# Fitting a nanobody to a DUF3791 protein

The surface this nanobody covers is largely helical, with acidic and basic side chains set among exposed hydrophobic ones. It belongs to the target, a DUF3791 domain-containing protein from Phocaeicola. All structures and binding outcomes here are computed, not measured.

Target sequence: MLHRKLNTRGLDAFSESDEERMSKIIIFAYVSSTAVDMDYDIKDKMEWTIIFIREFGRKYGLSMKQAFNYLSRFKGIDFIDRHYDYVHTQSFASMVDDIAEYCHRHGGALV

Starting nanobody: EVQLVESGGGVVQPGGSLRLSCAASGFTISSSVVYWYRQAAGIERELIASIFTSGRTYYVDSVKGRFTISRDNSENTMYLQMNSLRAEDTGLYYCAALLLSDDDFFNLDPREYWGQGTLVTVSS

Co-folded model of the target and the binder:
């Protein structure tokens, strides 16, 4: 019981520090997208990522906050960030499946 | 009140064309990410096209080259032009919008709204 709760704690209880960190990252990217020469790429990446998180949550029955916390904890957000040039060319459904598998290999329980 | 109203569905033969409309009220469509879903009987709904605030578009592979998403900001309306229709395109088509206000976005609580759907039937 306790071990299971610890393994899924981020899924059930979105931590305040994670939520604050995500909010600050999103705010910084939006504010700086108008001040930096690469604003379309960053804004599109953020919008694509937000849609992806929504679609991931739909598949697994998670709120957007729960989906973000899971993806952050199990390297899904890192994968999107590092491989965006490939990721955004793929369908959302196929990327949900692929990134769920990636997260699973990094300790996530969702398949 | 935020509303999305789809129209333009109907019966069409294979190879035919339809243009779906999604009229928005209660928000500005150019400030939102707007997208179309399709749901065939017995199948999970599928996100098939979206248009980002920048105007960049996304299409699922099964509709690339046949469908075109667009918006008319003066009419606050999104469109889906569907060409070369196939039997497997039959289904209920929904538009949806993800409202990306700074407050909603910063709190990871963007509001999402759905239309009621418009039926597209491709049959001989």
């Amino acid at each position: 019981m306790l071990h299971r709760k610890l393994n899924t704690r981020g899924l059930d209880a979105f931590s305040e520090s994670d939520e604050e960190r995500m909010s600050k990252i999103i705010i910084f990217a939006y504010v700086s997208s108008t001040a930096v020469d690469m604003d379309y790429d960053i804004k599109d990446k953020m919008e694509w990522t937000i849609i992806f998180i929504r679609e991931f949550g739909r598949k697994y029955g998670l709120s957007m906050k729960q989906a973000f916390n899971y993806l952050s904890r199990f390297k899904g957000i890192d994968f999107i960030d590092r491989h965006y040039d490939y990721v955004h060319t793929q369908s959302f459904a196929s990327m949900v499946d692929d990134i769920a598998e990636y997260c699973h290999r990094h300790g996530g329980a969702l398949v | 009140e935020v509303q999305l109203v789809e129209s333009g569905g109907g019966v069409v033969q294979p190879g035919g064309s339809l243009r779906l409309s999604c009229a928005a009220s209660g928000f500005t469509i150019s400030s939102s990410v707007v997208y179309w879903y399709r749901q065939a009987a017995g199948i999970e709904r599928e996100l098939i096209a979206s248009i980002f605030t920048s105007g960049r578009t996304y299409y699922v592979d099964s509709v690339k080259g046949r469908f075109t998403i667009s918006r008319d900001n003066s009419e606050n309306t999104m469109y889906l032009q569907m060409n070369s229709l196939r039997a497997e395109d039959t289904g209920l088509y929904y538009c949806a919008a993800l409202l990306l206000s700074d407050d909603d976005f910063f709190n990871l609580d963007p509001r999402e709204y759905w239309g009621q759907g418009t039926l597209v039937t491709v049959s001989s």

Residues are numbered sequentially along each chain, not by an antibody scheme. Each round edits the reference, meaning the best binder so far, and is judged against it.

## CDR2 and CDR3 at the helical face

Problem 1. What does S54R/R56N do in CDR2?

Solution. It is predicted to be neutral, so the reference stays. Ser54 hydrogen-bonds to target Asp44, whereas Arg54 lies against target Tyr40 and Lys43. Asn56 replaces a salt bridge to target Asp44 with a hydrogen bond. These exchanges may balance out.

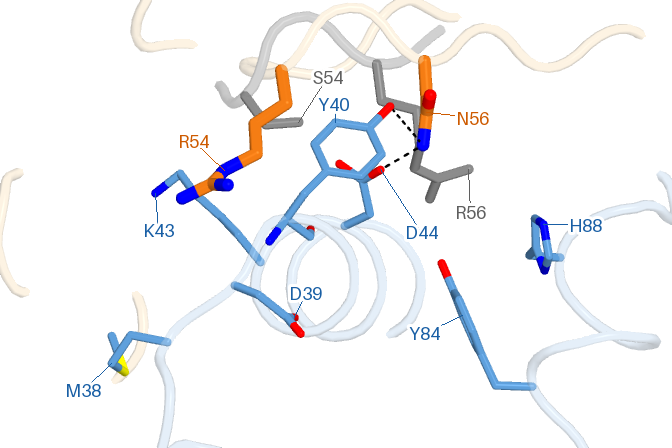
S54R/R56N near target Tyr40, Lys43 and Asp44, with old side chains gray, new ones orange and target residues blue. Only one of the repeated predictions is pictured each time, with dashes for its possible hydrogen bonds; some don't hold up in repeat predictions, and the text doesn't count them.

Problem 2. Does adding a hydroxyl in CDR3 with F105Y matter?

Solution. The score is essentially unchanged, and the edit is left behind. The pose shifts, and the ring keeps target Met46 and Ile50 while leaving Ile26 and Tyr30.

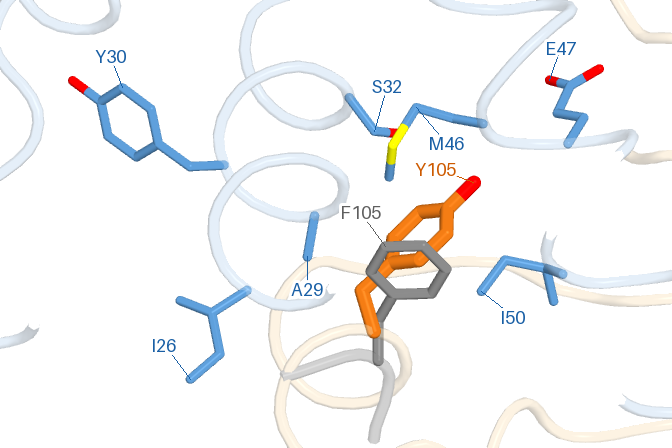
F105Y among target Ile26, Tyr30, Met46 and Ile50.

Problem 3. What follows when E112D shortens a CDR3 acid?

Solution. The variant ties with the reference, which remains. Its salt bridge moves from target Arg58 to Arg54, suggesting that either arginine can partner the acid.

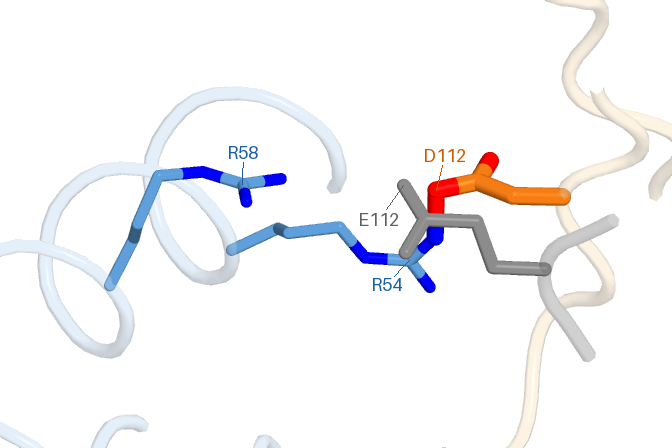
E112D beside target Arg54 and Arg58.

Problem 4. How does a bulkier CDR3 residue, L98W, fare?

Solution. It is predicted to be harmless but is not adopted. Leucine only grazes target Ile50, while tryptophan rests on Ile50 and Ile51. More hydrophobic contact need not mean a better design.

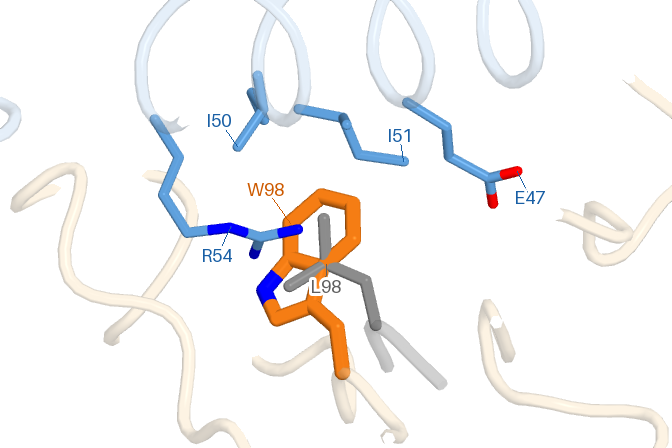
L98W with target Ile50 and Ile51.

Problem 5. What comes of editing both loops with Y58F/F106L?

Solution. The predicted effect is neutral, and the reference holds. Without its hydroxyl, binder residue 58 loses a hydrogen bond to the backbone of target Phe92. Residue 106 leaves target Ile27 and merely brushes Asp18, Glu19 and Met22. Neither original contact appears essential.

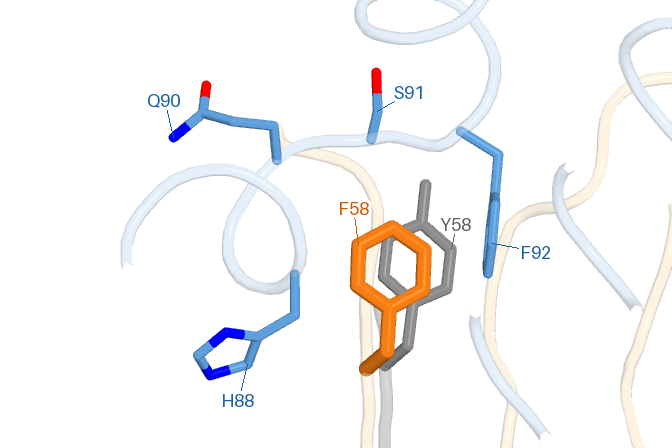
Y58F next to target Gln90, Ser91 and Phe92.

## CDR1 and its neighbouring loops

Problem 6. How does the complex respond to V33K/R56H?

Solution. The pair is predicted to destabilize it severely and is discarded. In the reference, Val33 touches target Glu47 and Ile51, and Arg56 pairs with target Asp44. The variant cannot be placed reliably. Crowding a long, charged lysine into valine's site, losing the salt bridge, or both could be responsible.

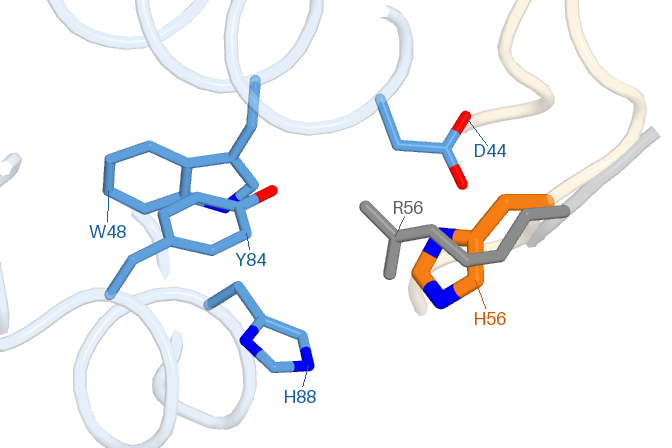
R56H overlaid on the earlier pose, near target Asp44, Tyr84 and His88.

Problem 7. What about Y35R/L108Y?

Solution. It underperforms badly in silico and is dropped. Binder Tyr35 has no consistent target contact, but Leu108 nestles among target Met22, Ile26 and Phe68. Tyrosine might crowd that patch, or arginine might disturb the binder itself. Without a dependable pose, the cause stays open.

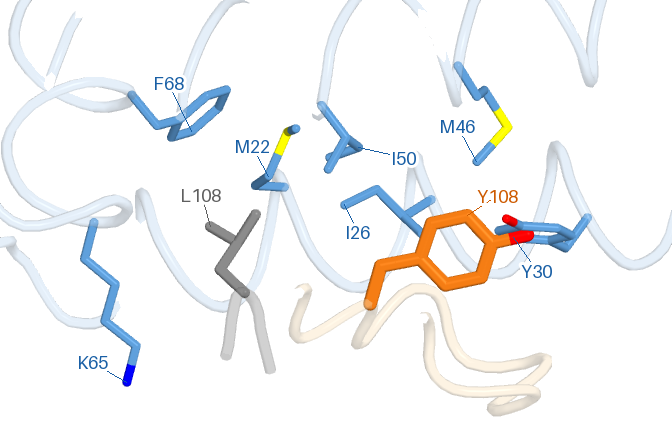
L108Y overlaid on the earlier pose, among target Met22, Ile26 and Phe68.

Problem 8. Where does V33I/Y58F/R111T rank?

Solution. It comes out level with the reference, which stands. Ile33 preserves valine's contacts with target Glu47 and Ile51, as suits a similar branched side chain. Phe58 loses its hold on target Ser91 and Phe92, and binder position 111 has no lasting contact in either form.

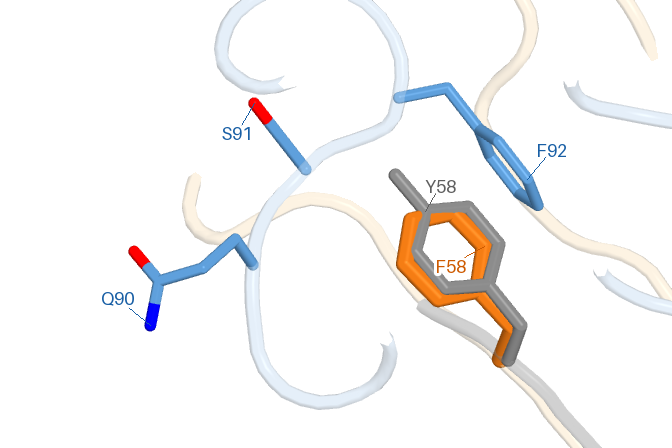
Y58F with target Gln90, Ser91 and Phe92.

## CDR2 and the helix bearing target Asp44

Problem 9. What is the effect of F52P/S54R/L108Q?

Solution. It is predicted to be strongly deleterious and is rejected. The edits remove the Phe52 ring from target Asp44, Glu47, Trp48 and Ile51, replace a serine bonded to Asp44, and make hydrophobic binder position 108 polar. Proline may also distort CDR2, but no reliable pose emerges to separate these possibilities.

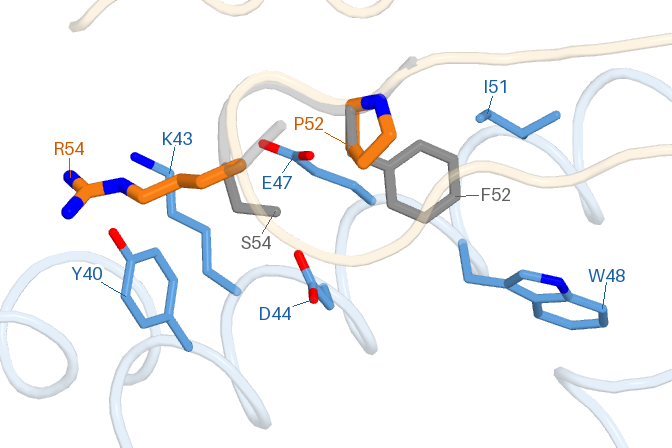
F52P and S54R overlaid on the earlier pose, by target Asp44, Glu47 and Trp48.

Problem 10. What if F52S/F106I replaces two aromatic rings?

Solution. The result is far inferior by the score, so the reference stays. The variant's placement is uncertain. Serine is probably too short to cover the target from Asp44 to Ile51 as phenylalanine does, though replacing Phe106, which touches target Ile27, may contribute.

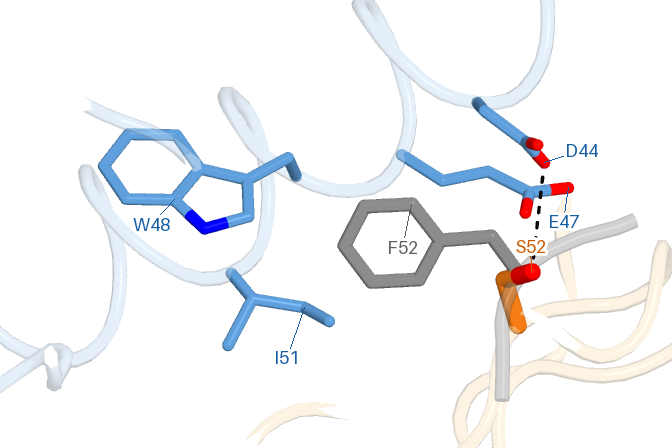
F52S facing target Asp44, Glu47, Trp48 and Ile51.

Problem 11. And F52N/F106L?

Solution. This pair is predicted to be very harmful and is also dropped. The same rings are removed, again leaving no trustworthy pose. Since F106L is tolerated in round 5, suspicion falls on Asn52, which may lack the reach to cover the target helix.

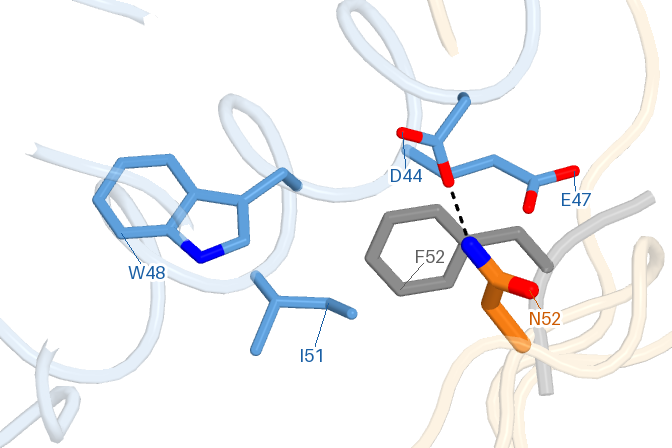
F52N facing target Asp44, Glu47, Trp48 and Ile51.

Problem 12. How does V33I/F52Q compare?

Solution. It outperforms in silico and becomes the reference. Gln52 gives up target Trp48 but still lies against Glu47 and Ile51, and it hydrogen-bonds to both the side chain and backbone of Asp44. Ile33 keeps valine's partners, and binder Tyr35 now meets target Ile51. Glutamine plausibly combines enough length for packing with a polar tip, although this round isolates neither edit.

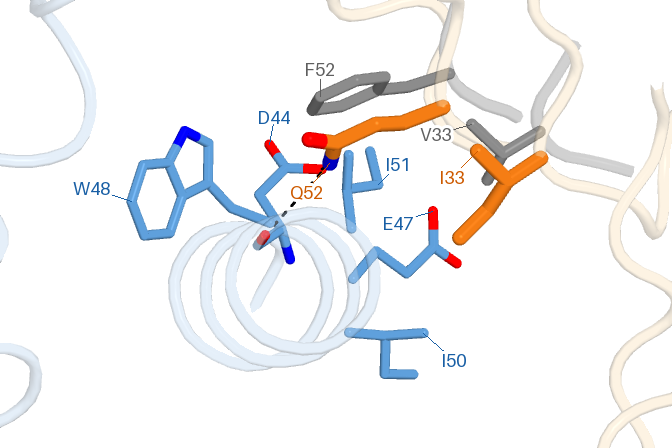
V33I/F52Q against target Asp44, Glu47 and Ile51.

Problem 13. What happens with Q52R/R56Y/E112Y?

Solution. A large destabilization is predicted, and the edits are discarded. They remove glutamine's hydrogen-bonding amide along with the binder charges that pair with target Asp44 and Arg54. Those losses or the added bulk could matter, but the modelled pose is too uncertain to say.

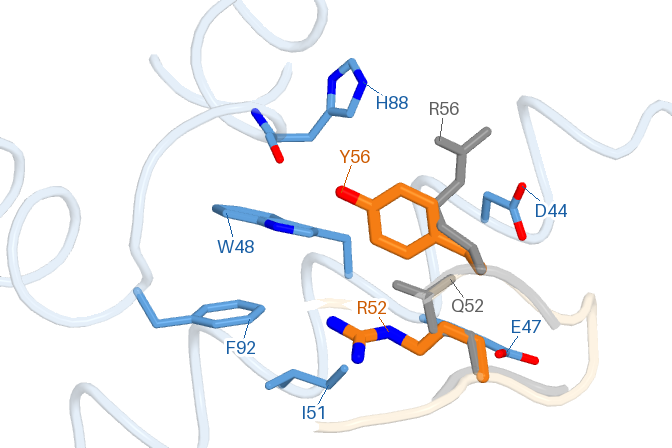
Q52R and R56Y overlaid on the earlier pose, near target Asp44, Trp48 and His88.

Problem 14. Does Q52F/E112D change the ranking?

Solution. Yes, it underperforms in silico and is not kept. In a shifted pose, Phe52 regains target Trp48 but forfeits the hydrogen bonds to Asp44, while Asp112 retains the salt bridge to target Arg54. Because E112D alone is neutral in round 3, losing glutamine is the likelier cause.

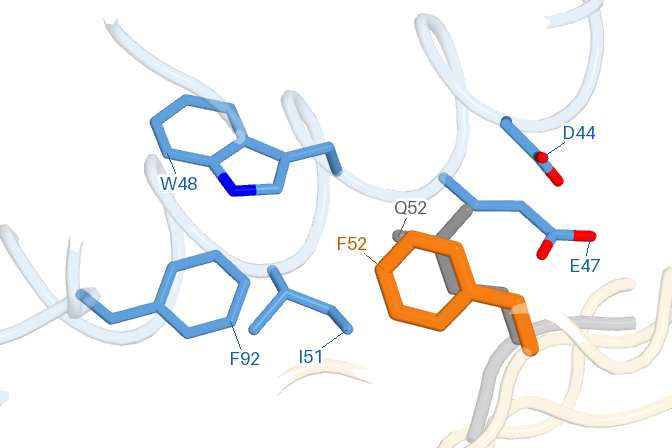
Q52F beside target Asp44, Glu47, Trp48 and Ile51.

## CDR3 and the surface around target Met64

Problem 15. What does P110I do to the design?

Solution. It is predicted to be harmless, and the reference is unchanged. Isoleucine keeps proline's contact with target Met64 and adds Ile50, so the proline ring seems dispensable.

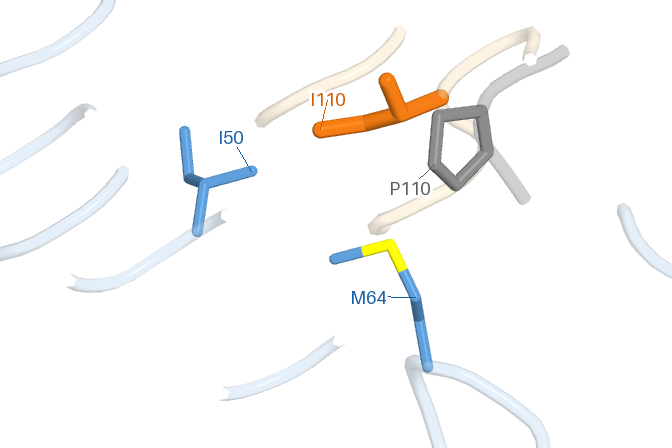
P110I with target Ile50 and Met64.

Problem 16. How does L99D/F106L/E112D fare?

Solution. The combination is predicted to be beneficial and is carried forward. The pose shifts. Phe106 has no steady contact in the outgoing reference, whereas Leu106 touches target Ser23 and Met64 and forms a backbone-to-backbone hydrogen bond with Lys65. Binder residue 112 loses its salt bridge, and residue 99 has no stable partner before or after. The gain may reflect a resettled loop and cannot be assigned to one edit.

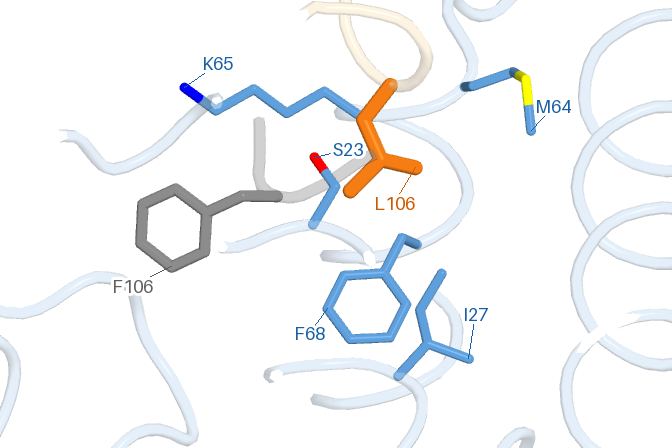
F106L near target Ser23, Met64 and Lys65, with the old binder overlaid on the new pose.

Problem 17. What if L106F alone is applied?

Solution. The prediction is neutral, so leucine stays. Phenylalanine keeps the backbone bond and extends the packing to target Ile26, Lys65 and Phe68. Leucine itself therefore seems unnecessary for the preceding gain.

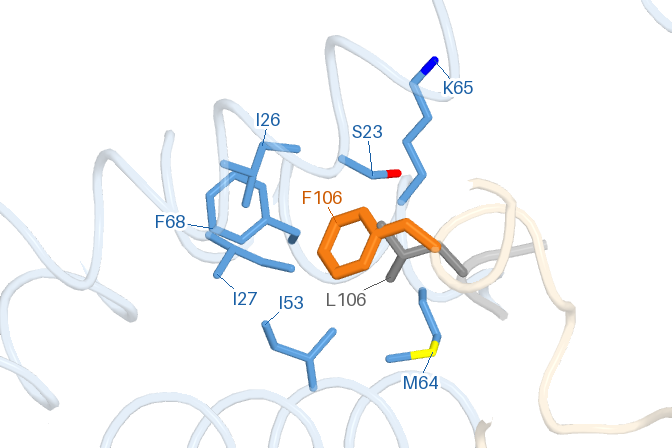
L106F among target Ile26, Met64, Lys65 and Phe68.

Problem 18. What does introducing an acid with P110D bring?

Solution. It is predicted to stabilize the complex, giving a new reference. Pro110 lies against target Arg54, Gly57, Arg58 and Ser63, yet Asp110 has no persistent contact. As the pose shifts, binder Tyr37 meets target Arg54, and Gln52 recovers contact with target Ile51 and a hydrogen bond to Asp44, both lost in round 16. Binder Arg56 loses its salt bridge. The benefit appears indirect, since aspartate's own contacts do not explain it.

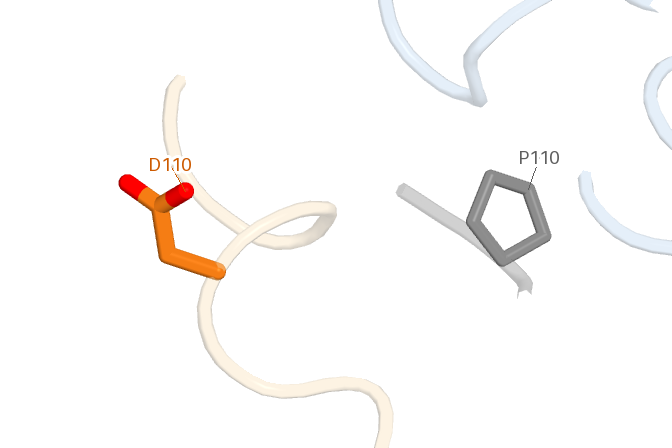
P110D, with the old binder overlaid on the new pose.

Problem 19. How does L106F behave in this setting?

Solution. It is neither superior nor inferior by the score, and leucine remains. Leu106 rests on target Met22, while phenylalanine only skims target Arg21 and Lys65. This position changes partners readily, with little apparent preference between the two residues.

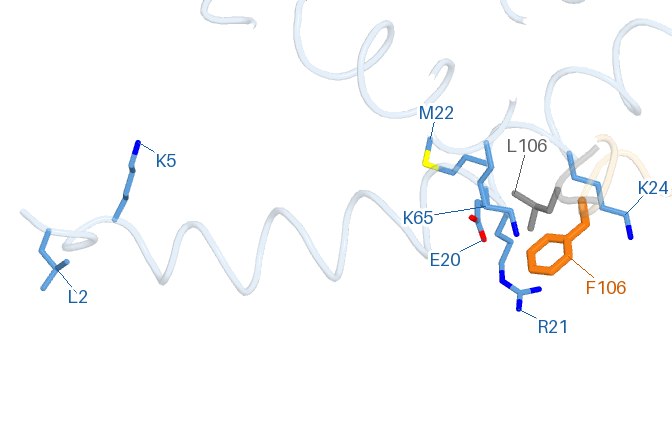
L106F near target Arg21, Met22 and Lys65.

## The whole interface

The best design is the reference from round 18, carrying V33I/F52Q/L99D/F106L/P110D/E112D. It far outperforms the start in silico, and its interface is predicted with confidence.

Final nanobody: EVQLVESGGGVVQPGGSLRLSCAASGFTISSSIVYWYRQAAGIERELIASIQTSGRTYYVDSVKGRFTISRDNSENTMYLQMNSLRAEDTGLYYCAALDLSDDDFLNLDDRDYWGQGTLVTVSS

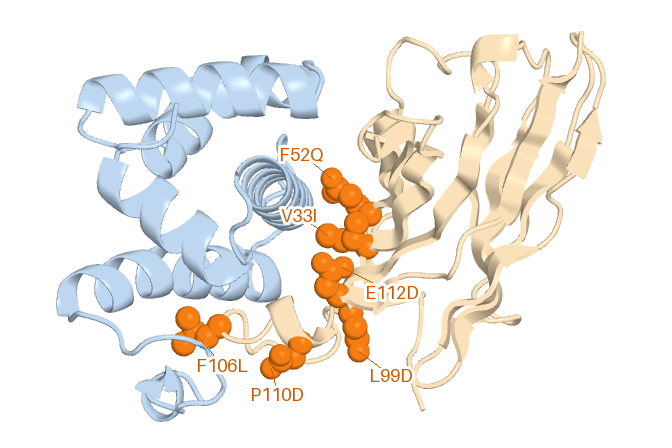
The final complex, with the target pale blue, the binder pale orange and side chains that differ from the start as orange spheres.

The predictions favor a binder that covers target Glu47 and Ile51 while offering hydrogen bonds to Asp44. Glutamine at binder position 52 does both, alongside a branched hydrophobic residue at 33 and the small polar Thr53 and Ser54. In the framework, Tyr37 hydrogen-bonds to target Arg54 and Glu55, Leu47 meets target Phe92, and Trp114 lies against target Arg58.

In CDR3, the favored design sets hydrophobic Phe105 and Leu108 against the target's Met46, Ile50 and Met64 patch. Binder Asp109 bonds to the target backbone at Met64 and Lys65, and Asp112 pairs with target Arg54. Aspartate is preferred to proline at binder position 110, while 106 accepts leucine or phenylalanine.

The predictions disfavor variants with proline, serine, asparagine or arginine at binder position 52, lysine at 33, arginine at 35, or tyrosine or glutamine at 108, although each appears only alongside other edits. Extra hydrophobic contact at 98, 106 or 110 brings no predicted gain by itself.